Designing an antibody Fv against ribosomal protein uS8

An arginine projects from a helix of uS8, a protein of the bacterial small ribosomal subunit, and meets both variable domains of the antibody studied here. All structures and outcomes below are computed rather than measured, with binding changes reflecting how a structure prediction model rates each variant's interface.

Target: MSRTDPIADFITVLRNGVRAGRTEVTFPHSRMNESIARLLGREGFIERVEVTNQPGKRRFRRKWLRVHLRYFDELRRDSPLSHIGRVSKPGLRVYRGHKELPPVRGGSGVRIVSTSQGVITDIEARRRGIGGEVLVEVW

Starting design: VH: QVQLVQSGAEVKKPGASVKVSCKAFGYTFFRYAIHWVRQAPGQGLEWVGWINLKIGFTNYAQKFQGRVTMTRDTSISTAYMELSRLRSDDTAVYYCARTELHLHDLDIWGQGTMVTVSS VL: DIQMTQSPSSVSASVGDRVTIACRASESIIDELNWYQQRPGKAPQLLIYAASYLQSGVPSRFSGSGSGTDFTLTINSLQPEDFATYYCQQELSLPLTFGGGTKLEIK

In silico complex, binder last:
Amino acid sequence: MSRTDPIADFITVLRNGVRAGRTEVTFPHSRMNESIARLLGREGFIERVEVTNQPGKRRFRRKWLRVHLRYFDELRRDSPLSHIGRVSKPGLRVYRGHKELPPVRGGSGVRIVSTSQGVITDIEARRRGIGGEVLVEVW
Amino acid sequence: QVQLVQSGAEVKKPGASVKVSCKAFGYTFFRYAIHWVRQAPGQGLEWVGWINLKIGFTNYAQKFQGRVTMTRDTSISTAYMELSRLRSDDTAVYYCARTELHLHDLDIWGQGTMVTVSS
Amino acid sequence: DIQMTQSPSSVSASVGDRVTIACRASESIIDELNWYQQRPGKAPQLLIYAASYLQSGVPSRFSGSGSGTDFTLTINSLQPEDFATYYCQQELSLPLTFGGGTKLEIK
């Protein structure tokens, strides 16, 4: 697992899970990735996320994210999560003011932004008149 | 004027179904979501579920899963909530409320539809 | 599910009074809290979004504060039209959940 960007690793797991038609994926818990996943669920890109305790090795207690993926069809060929990309990276951070957050794909997609008021969508950030670090984009 | 207008009051027997409509005026319907919230007499607000009007995906509160279906007809700017296998404790005013996609504050509410379930 | 608890369940006050209503979440919801006013016989109306942002058209005597788990709605200089029931609602995750309501009555 990459030690430099847990967000990038998480969204890669999501992307690969959707491409493989999986019903769910799991990933080690972090507050940031939990926040991202909760927004993806609230916005309809995934079915839901749960925080679970799944023992890893003997006597270890670990928290995990369990993400239930969503599809348009029973064969799981098409998902509302058609694109998820890393924007800000450890080697190249991306910050935007609220006026620099135009709608993604005409409003059908979102950016997930880390702000002084928490992890929120770009449309929420724009409405509040605040900016932040653009973590991911989704459409 | 931006508004949501709901269908009229309904009286139903236990075991029946009800379908409440919510027609939108004065805005671009499919750019929003519709939430359904109910209020039993003298009680507080309870979220039933929502529908993304552009793509038609829904989420329902667990207690309604399997009994509720939310749909829309974009050609007439109307959302629907159908609740089946009605019980007396389903008696409530049912509201539709909108939110801009990717916001979750319910900024415009319908007038409410009273659904009474009695034998 | 995130449970929302409001207190008090009712309050009696006079015109001109300052009233404070509390809302507590069962887990941190950061700033993802909305406040609604419901006048008797009417649908709810949005007052405050994101804990402290006033909805367009809402009088400045209304204010919201708090973050995390503890939030307050304050009405300064209560007016006759403010006698209503007030609800908080979290928007952090589905299902959306509301507080039990606080009924504000004329003394």
């Amino acid at each position: 697992m990459s030690r430099t960007d847990p967000i990038a690793d998480f969204i890669t797991v999501l992307r690969n899970g959707v491409r493989a038609g999986r019903t769910e994926v799991t990933f080690p818990h972090s507050r940031m990735n939990e926040s991202i996943a909760r927004l993806l669920g609230r916005e309809g890109f995934i079915e839901r996320v749960e925080v679970t305790n799944q023992p890893g090795k003997r006597r270890f207690r670990r928290k995990w994210l369990r993400v239930h993926l969503r599809y348009f069809d029973e064969l799981r060929r098409d998902s509302p999560l058609s694109h998820i990309g890393r924007v800000s990276k450890p080697g190249l951070r991306v910050y935007r003011g609220h006026k620099e957050l135009p709608p993604v794909r005409g409003g059908s997609g979102v950016r997930i932004v880390s702000t002084s008021q928490g992890v929120i969508t770009d449309i929420e950030a724009r409405r509040r008149g605040i900016g932040g670090e653009v973590l991911v984009e989704v459409w | 004027q931006v508004q949501l207008v709901q269908s009229g009051a309904e009286v139903k027997k236990p075991g029946a179904s009800v379908k409440v409509s919510c027609k939108a005026f004065g805005y671009t319907f499919f750019r929003y979501a519709i939430h359904w919230v109910r209020q039993a007499p003298g009680q507080g607000l309870e979220w039933v579920g929502w529908i993304n009007l552009k793509i038609g995906f829904t989420n329902y509160a667990q207690k309604f899963q399997g009994r509720v279906t939310m749909t829309r007809d974009t050609s007439i700017s109307t959302a629907y909530m159908e609740l089946s296998r009605l019980r007396s404790d389903d008696t409530a005013v049912y509201y539709c409320a909108r939110t801009e996609l990717h916001l979750h504050d319910l900024d415009i509410w319908g007038q409410g539809t009273m659904v009474t379930v009695s034998s | 599910d995130i449970q929302m608890t409001q207190s008090p369940s009712s309050v009696s006050a006079s015109v001109g009074d300052r009233v404070t209503i509390a809302c507590r979440a069962s887990e941190s919801i950061i700033d993802e809290l909305n406040w609604y006013q419901q006048r008797p016989g009417k649908a709810p109306q949005l007052l405050i979004y994101a804990a402290s942002y006033l909805q367009s058209g809402v009088p400045s005597r209304f204010s919201g504060s708090g973050s995390g788990t503890d939030f307050t709605l304050t009405i300064n200089s209560l007016q006759p039209e403010d006698f209503a029931t007030y609800y908080c609602q979290q928007e952090l995750s589905l299902p959306l959940t509301f507080g039990g309501g606080t009924k504000l009555e004329i003394k």

Binder residues carry a VH or VL prefix, and unprefixed residues belong to the target. Numbering runs sequentially along each chain. The arginine is R127, which initially pairs with VH D105, hydrogen-bonds to VL Q55 and lies against VH L103 and VL Y49. Each candidate is made from the incumbent, the best design so far, and compared with it.

1. Problem: What happens when VH L103I replaces a CDR-H3 leucine with its isomer? Solution: The candidate scores below the starting design and is dropped. Leucine rests against I123, E124 and R127. Isoleucine branches closer to the backbone and may fit less well there, but the variant cannot be placed reliably, so no contacts confirm this.

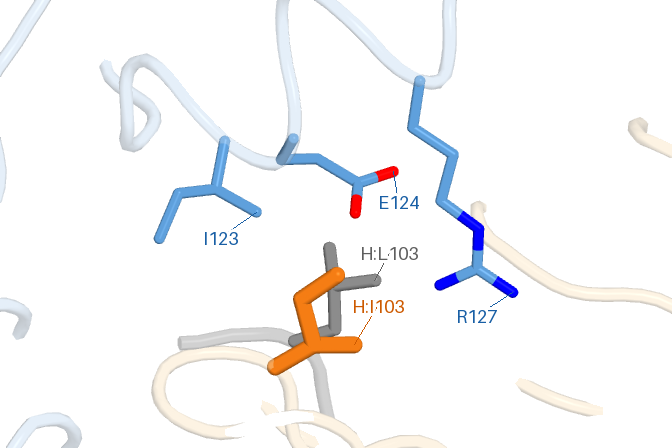
VH L103I is shown with the old side chain in gray, the new one in orange, and target I123, E124 and R127 in blue. Only one of the repeated predictions is pictured each time, with dashes for its possible hydrogen bonds; the text counts only contacts that most of the models share.

2. Problem: How does VL D31F, an aromatic ring for an acid in CDR-L1, fare? Solution: It is predicted to improve binding greatly and becomes the incumbent. Aspartate only grazes Q117 and R128, whereas phenylalanine packs against Q117. Elsewhere, VH H102 reaches I123, VL Y53 bonds to the R128 backbone and VL E91 pairs with R128, although VL E32 loses its salt bridge to R42. The benefit probably combines local packing with this wider resettling.

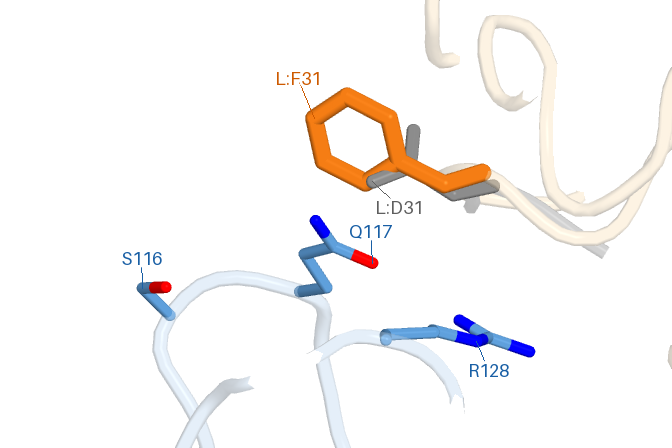
VL D31F is shown with target S116, Q117 and R128.

3. Problem: What does VL Y53E, placing an acid in CDR-L2, do? Solution: The modelled interface deteriorates, so tyrosine stays. It lies against R128 and hydrogen-bonds to that residue's backbone and to Q117. Glutamate scarcely reaches R128, and the VL E32 salt bridge to that arginine also goes. Opposite charge apparently cannot replace the tyrosine's fit, even with some new CDR-L1 packing.

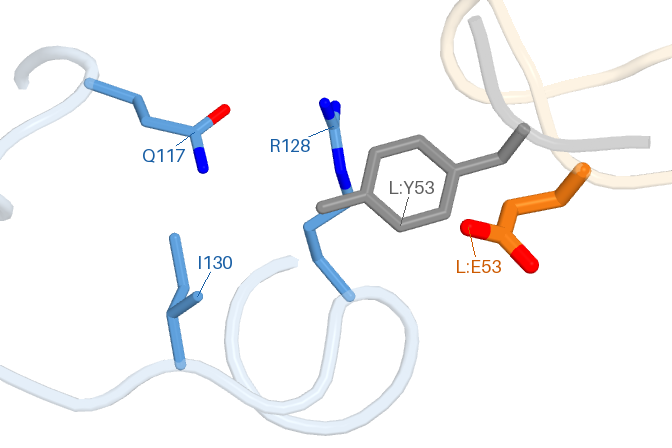
VL Y53E is shown with target Q117, R128 and I130.

4. Problem: What follows from removing a CDR-L3 charge with VL E91H? Solution: The candidate scores about level with the incumbent and is not kept. Histidine retains the backbone hydrogen bond to R42 but gives up both a salt bridge with R128 and a like-charge approach to E124. Lost attraction and relieved repulsion may cancel.

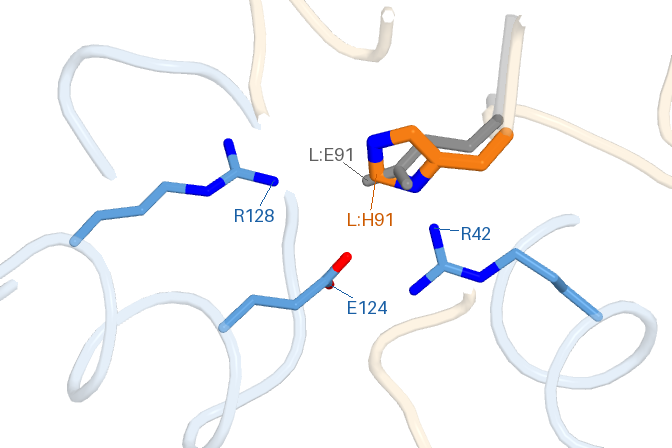
VL E91H is shown with target R42, E124 and R128.

5. Problem: How does the design respond when VL Y49F removes a framework hydroxyl? Solution: Predicted binding is essentially unchanged, and tyrosine remains. Either ring lies against R127, suggesting that the hydroxyl adds little.

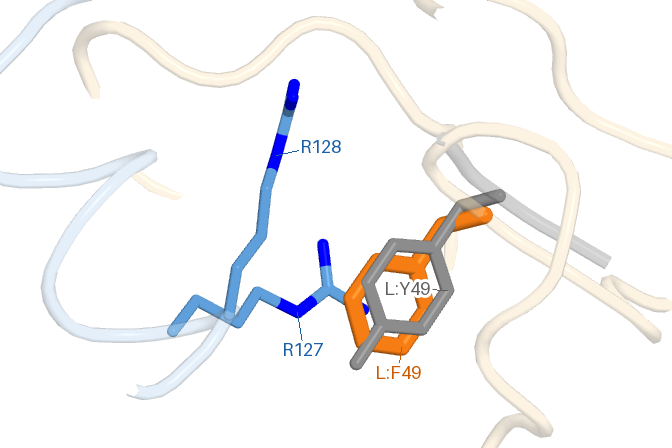
VL Y49F is shown with target R127 and R128.

6. Problem: What comes of VH H102L + VL I30R + VL F31Y, across CDR-H3 and CDR-L1? Solution: The modelled interface holds about steady, and the incumbent stands. Leucine keeps the histidine's packing with E43, V110 and I123 but loses its hydrogen bonds. Arginine adds a bond to the V119 backbone, while tyrosine covers Q117 as phenylalanine does. Gains may offset losses, but the individual effects cannot be separated.

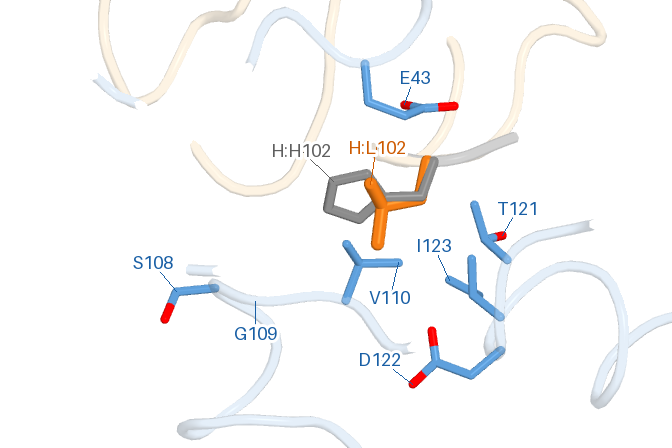
VH H102L is shown with target residues including E43, V110, T121 and I123.

7. Problem: Where does VH F57L + VL F31R + VL A50Y, spanning CDR-H2, CDR-L1 and CDR-L2, rank? Solution: It scores below the incumbent and is set aside. Leucine still meets R70, F72 and P80 but misses Y71. Arginine maintains contact with Q117, and tyrosine extends the alanine's R128 packing to E124, while VL E91 loses its bridge to R128. Thinner packing or a positive charge near the target's arginines could contribute, though neither is isolated.

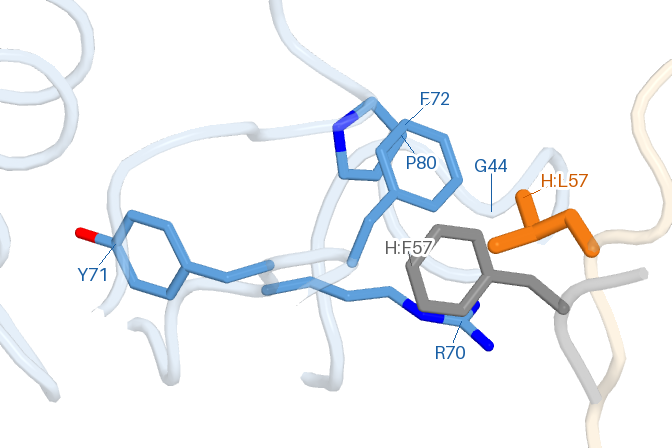
VH F57L is shown with target G44, R70, Y71, F72 and P80.

8. Problem: What is the effect of a large ring in CDR-L2, through VL Q55W? Solution: The variant is predicted to bind about equally well, and glutamine is retained. Its hydrogen bond to R127 gives way to a glancing tryptophan contact, so that bond seems dispensable.

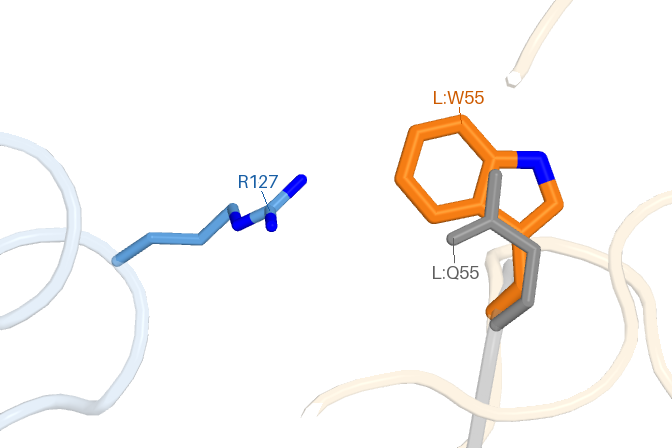
VL Q55W is shown with target R127.

9. Problem: How does CDR-L3 take VL E91D + VL L92W + VL L96Y? Solution: The modelled interface improves, and all three substitutions carry forward. Tryptophan packs against S35 and R38 and bonds through its backbone to R42, where leucine makes only marginal contact. Aspartate keeps the glutamate's backbone bond to R42 while withdrawing from E124 and R128, and tyrosine just brushes R42. VL S93 gains a bond to R38 as VL Q55 loses its bond to R127. Fuller coverage of the R38 helix is a plausible reason, but credit belongs to the set.

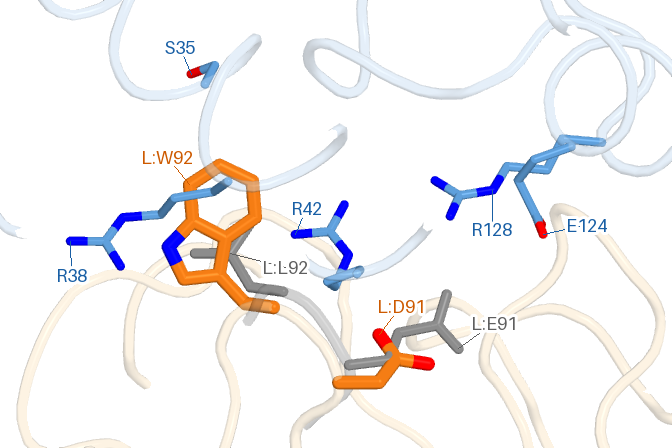
VL E91D + VL L92W is shown with target S35, R38, R42, E124 and R128.

10. Problem: What happens when VH L103D brings an acid into CDR-H3? Solution: It is predicted to impair binding and is discarded. Aspartate forms a salt bridge with R127, but sits near the similarly charged E124 and forfeits the leucine's packing. Although new salt bridges to R42 appear elsewhere, this position seems to need a well-fitted nonpolar side chain.

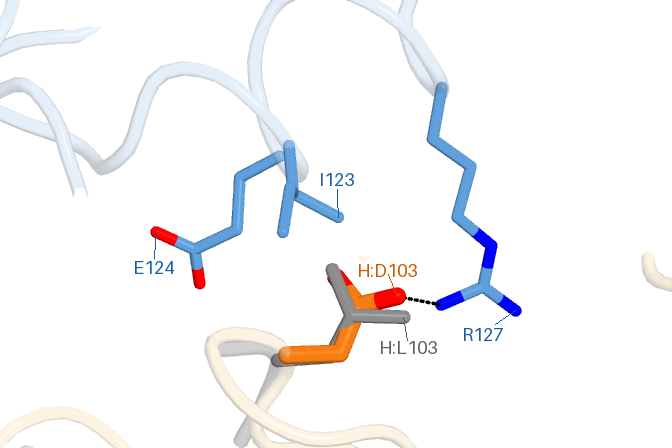
VH L103D is shown with target I123, E124 and R127.

11. Problem: How does VH H102L + VH L103G + VL F31N, in CDR-H3 and CDR-L1, compare? Solution: It scores far below the incumbent, which stays. No dependable bound structure emerges, so the new contacts are unknown. The substitutions remove the histidine bonded to E43, the leucine against I123 and the ring on Q117. Since candidate 6 tolerates VH H102L, suspicion leans toward the other two, without proof.

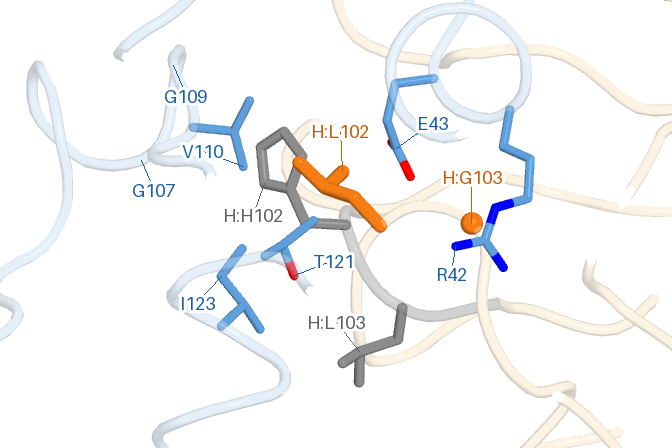
VH H102L + VH L103G is shown with target residues including E43, V110, T121 and I123.

12. Problem: What results when VL I30D makes a nonpolar CDR-L1 position acidic? Solution: The candidate is predicted to bind better and takes over as incumbent. Isoleucine only skims Q117 and G118, whereas aspartate forms a salt bridge with target R31. That arginine also gains hydrogen bonds from VL S28 and packing from VL W92, so the acid probably helps draw it into the interface.

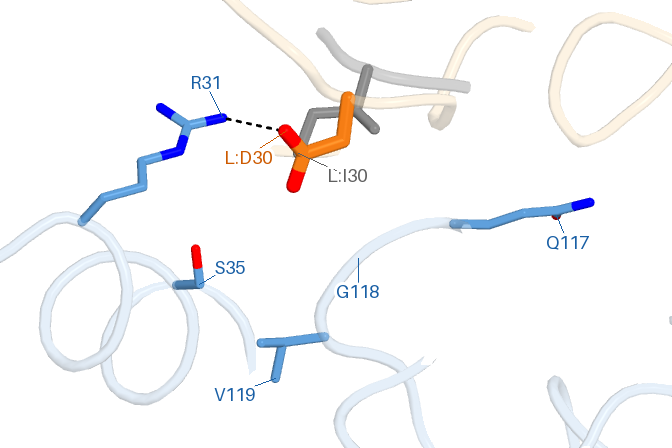
VL I30D is shown with target R31, S35, Q117, G118 and V119.

13. Problem: What does VH H102G + VL D30R + VL Y53F do across CDR-H3, CDR-L1 and CDR-L2? Solution: The variant is predicted to bind worse and is not adopted. Glycine makes backbone bonds to E43 and T121 but lacks the histidine's side-chain contacts. Arginine confronts target R31 with a like charge, and phenylalanine stays on R128 without the tyrosine's hydrogen bonds. Any of these could contribute.

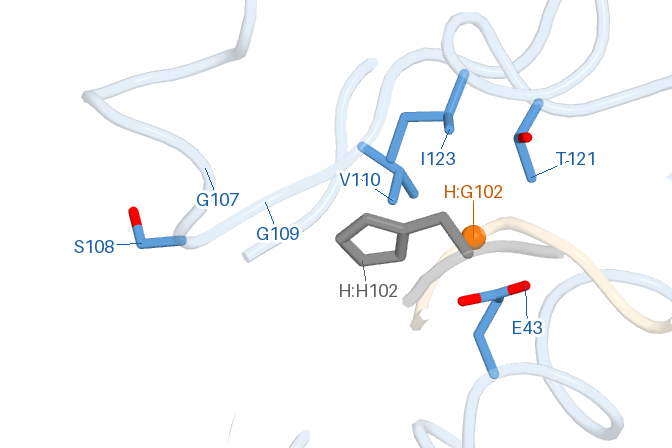
VH H102G is shown with target residues including E43, V110, T121 and I123.

14. Problem: How does VL D30Q + VL F31Q + VL A50W, in CDR-L1 and CDR-L2, turn out? Solution: The modelled interface deteriorates sharply, leaving the incumbent in place. The glutamines give up the salt bridge to target R31 and the ring's packing on Q117. Tryptophan reaches beyond R128 to Q117 and I120, but its added contact seemingly either fails to compensate or itself disturbs the fit.

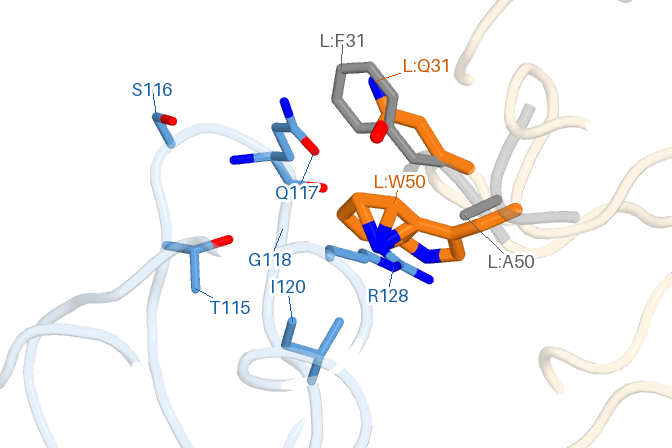
VL A50W + VL F31Q is shown with target residues including Q117, I120 and R128.

The best design overall is candidate 12, carrying VL I30D + VL D31F + VL E91D + VL L92W + VL L96Y. It scores far above the start, and its interface is predicted with confidence.

Final design: VH: QVQLVQSGAEVKKPGASVKVSCKAFGYTFFRYAIHWVRQAPGQGLEWVGWINLKIGFTNYAQKFQGRVTMTRDTSISTAYMELSRLRSDDTAVYYCARTELHLHDLDIWGQGTMVTVSS VL: DIQMTQSPSSVSASVGDRVTIACRASESIDFELNWYQQRPGKAPQLLIYAASYLQSGVPSRFSGSGSGTDFTLTINSLQPEDFATYYCQQDWSLPYTFGGGTKLEIK

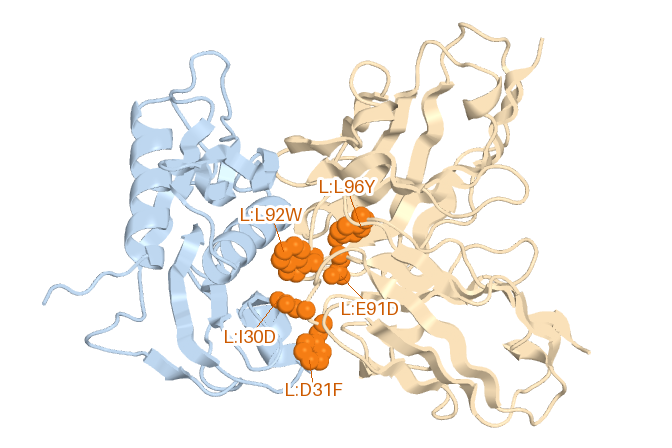
The final complex is shown with the target in pale blue, the binder in pale orange, and side chains that differ from the start as orange spheres.

Against this arginine-rich site, the predictions favor close packing supported by selectively placed acids. Single substitutions give the clearest support for leucine at VH 103 against I123, E124 and R127, an aromatic ring at VL 31 on Q117, tyrosine at VL 53 on Q117 and R128, and aspartate at VL 30 opposite target R31. With less certainty, because the evidence comes from combinations, they favor VL W92 along the R38 helix together with VL D91 and VL Y96, and keeping VH F57 on the R70 loop, a space-filling residue at VH 102 and a small one at VL 50.

The predictions leave some freedom at VL 49, VL 55 and VL 91. They discourage reshaping VH L103, or trading it or VL Y53 for an acid merely because an arginine is near. An added negative charge appears to pay where it gains a partner without sacrificing packing.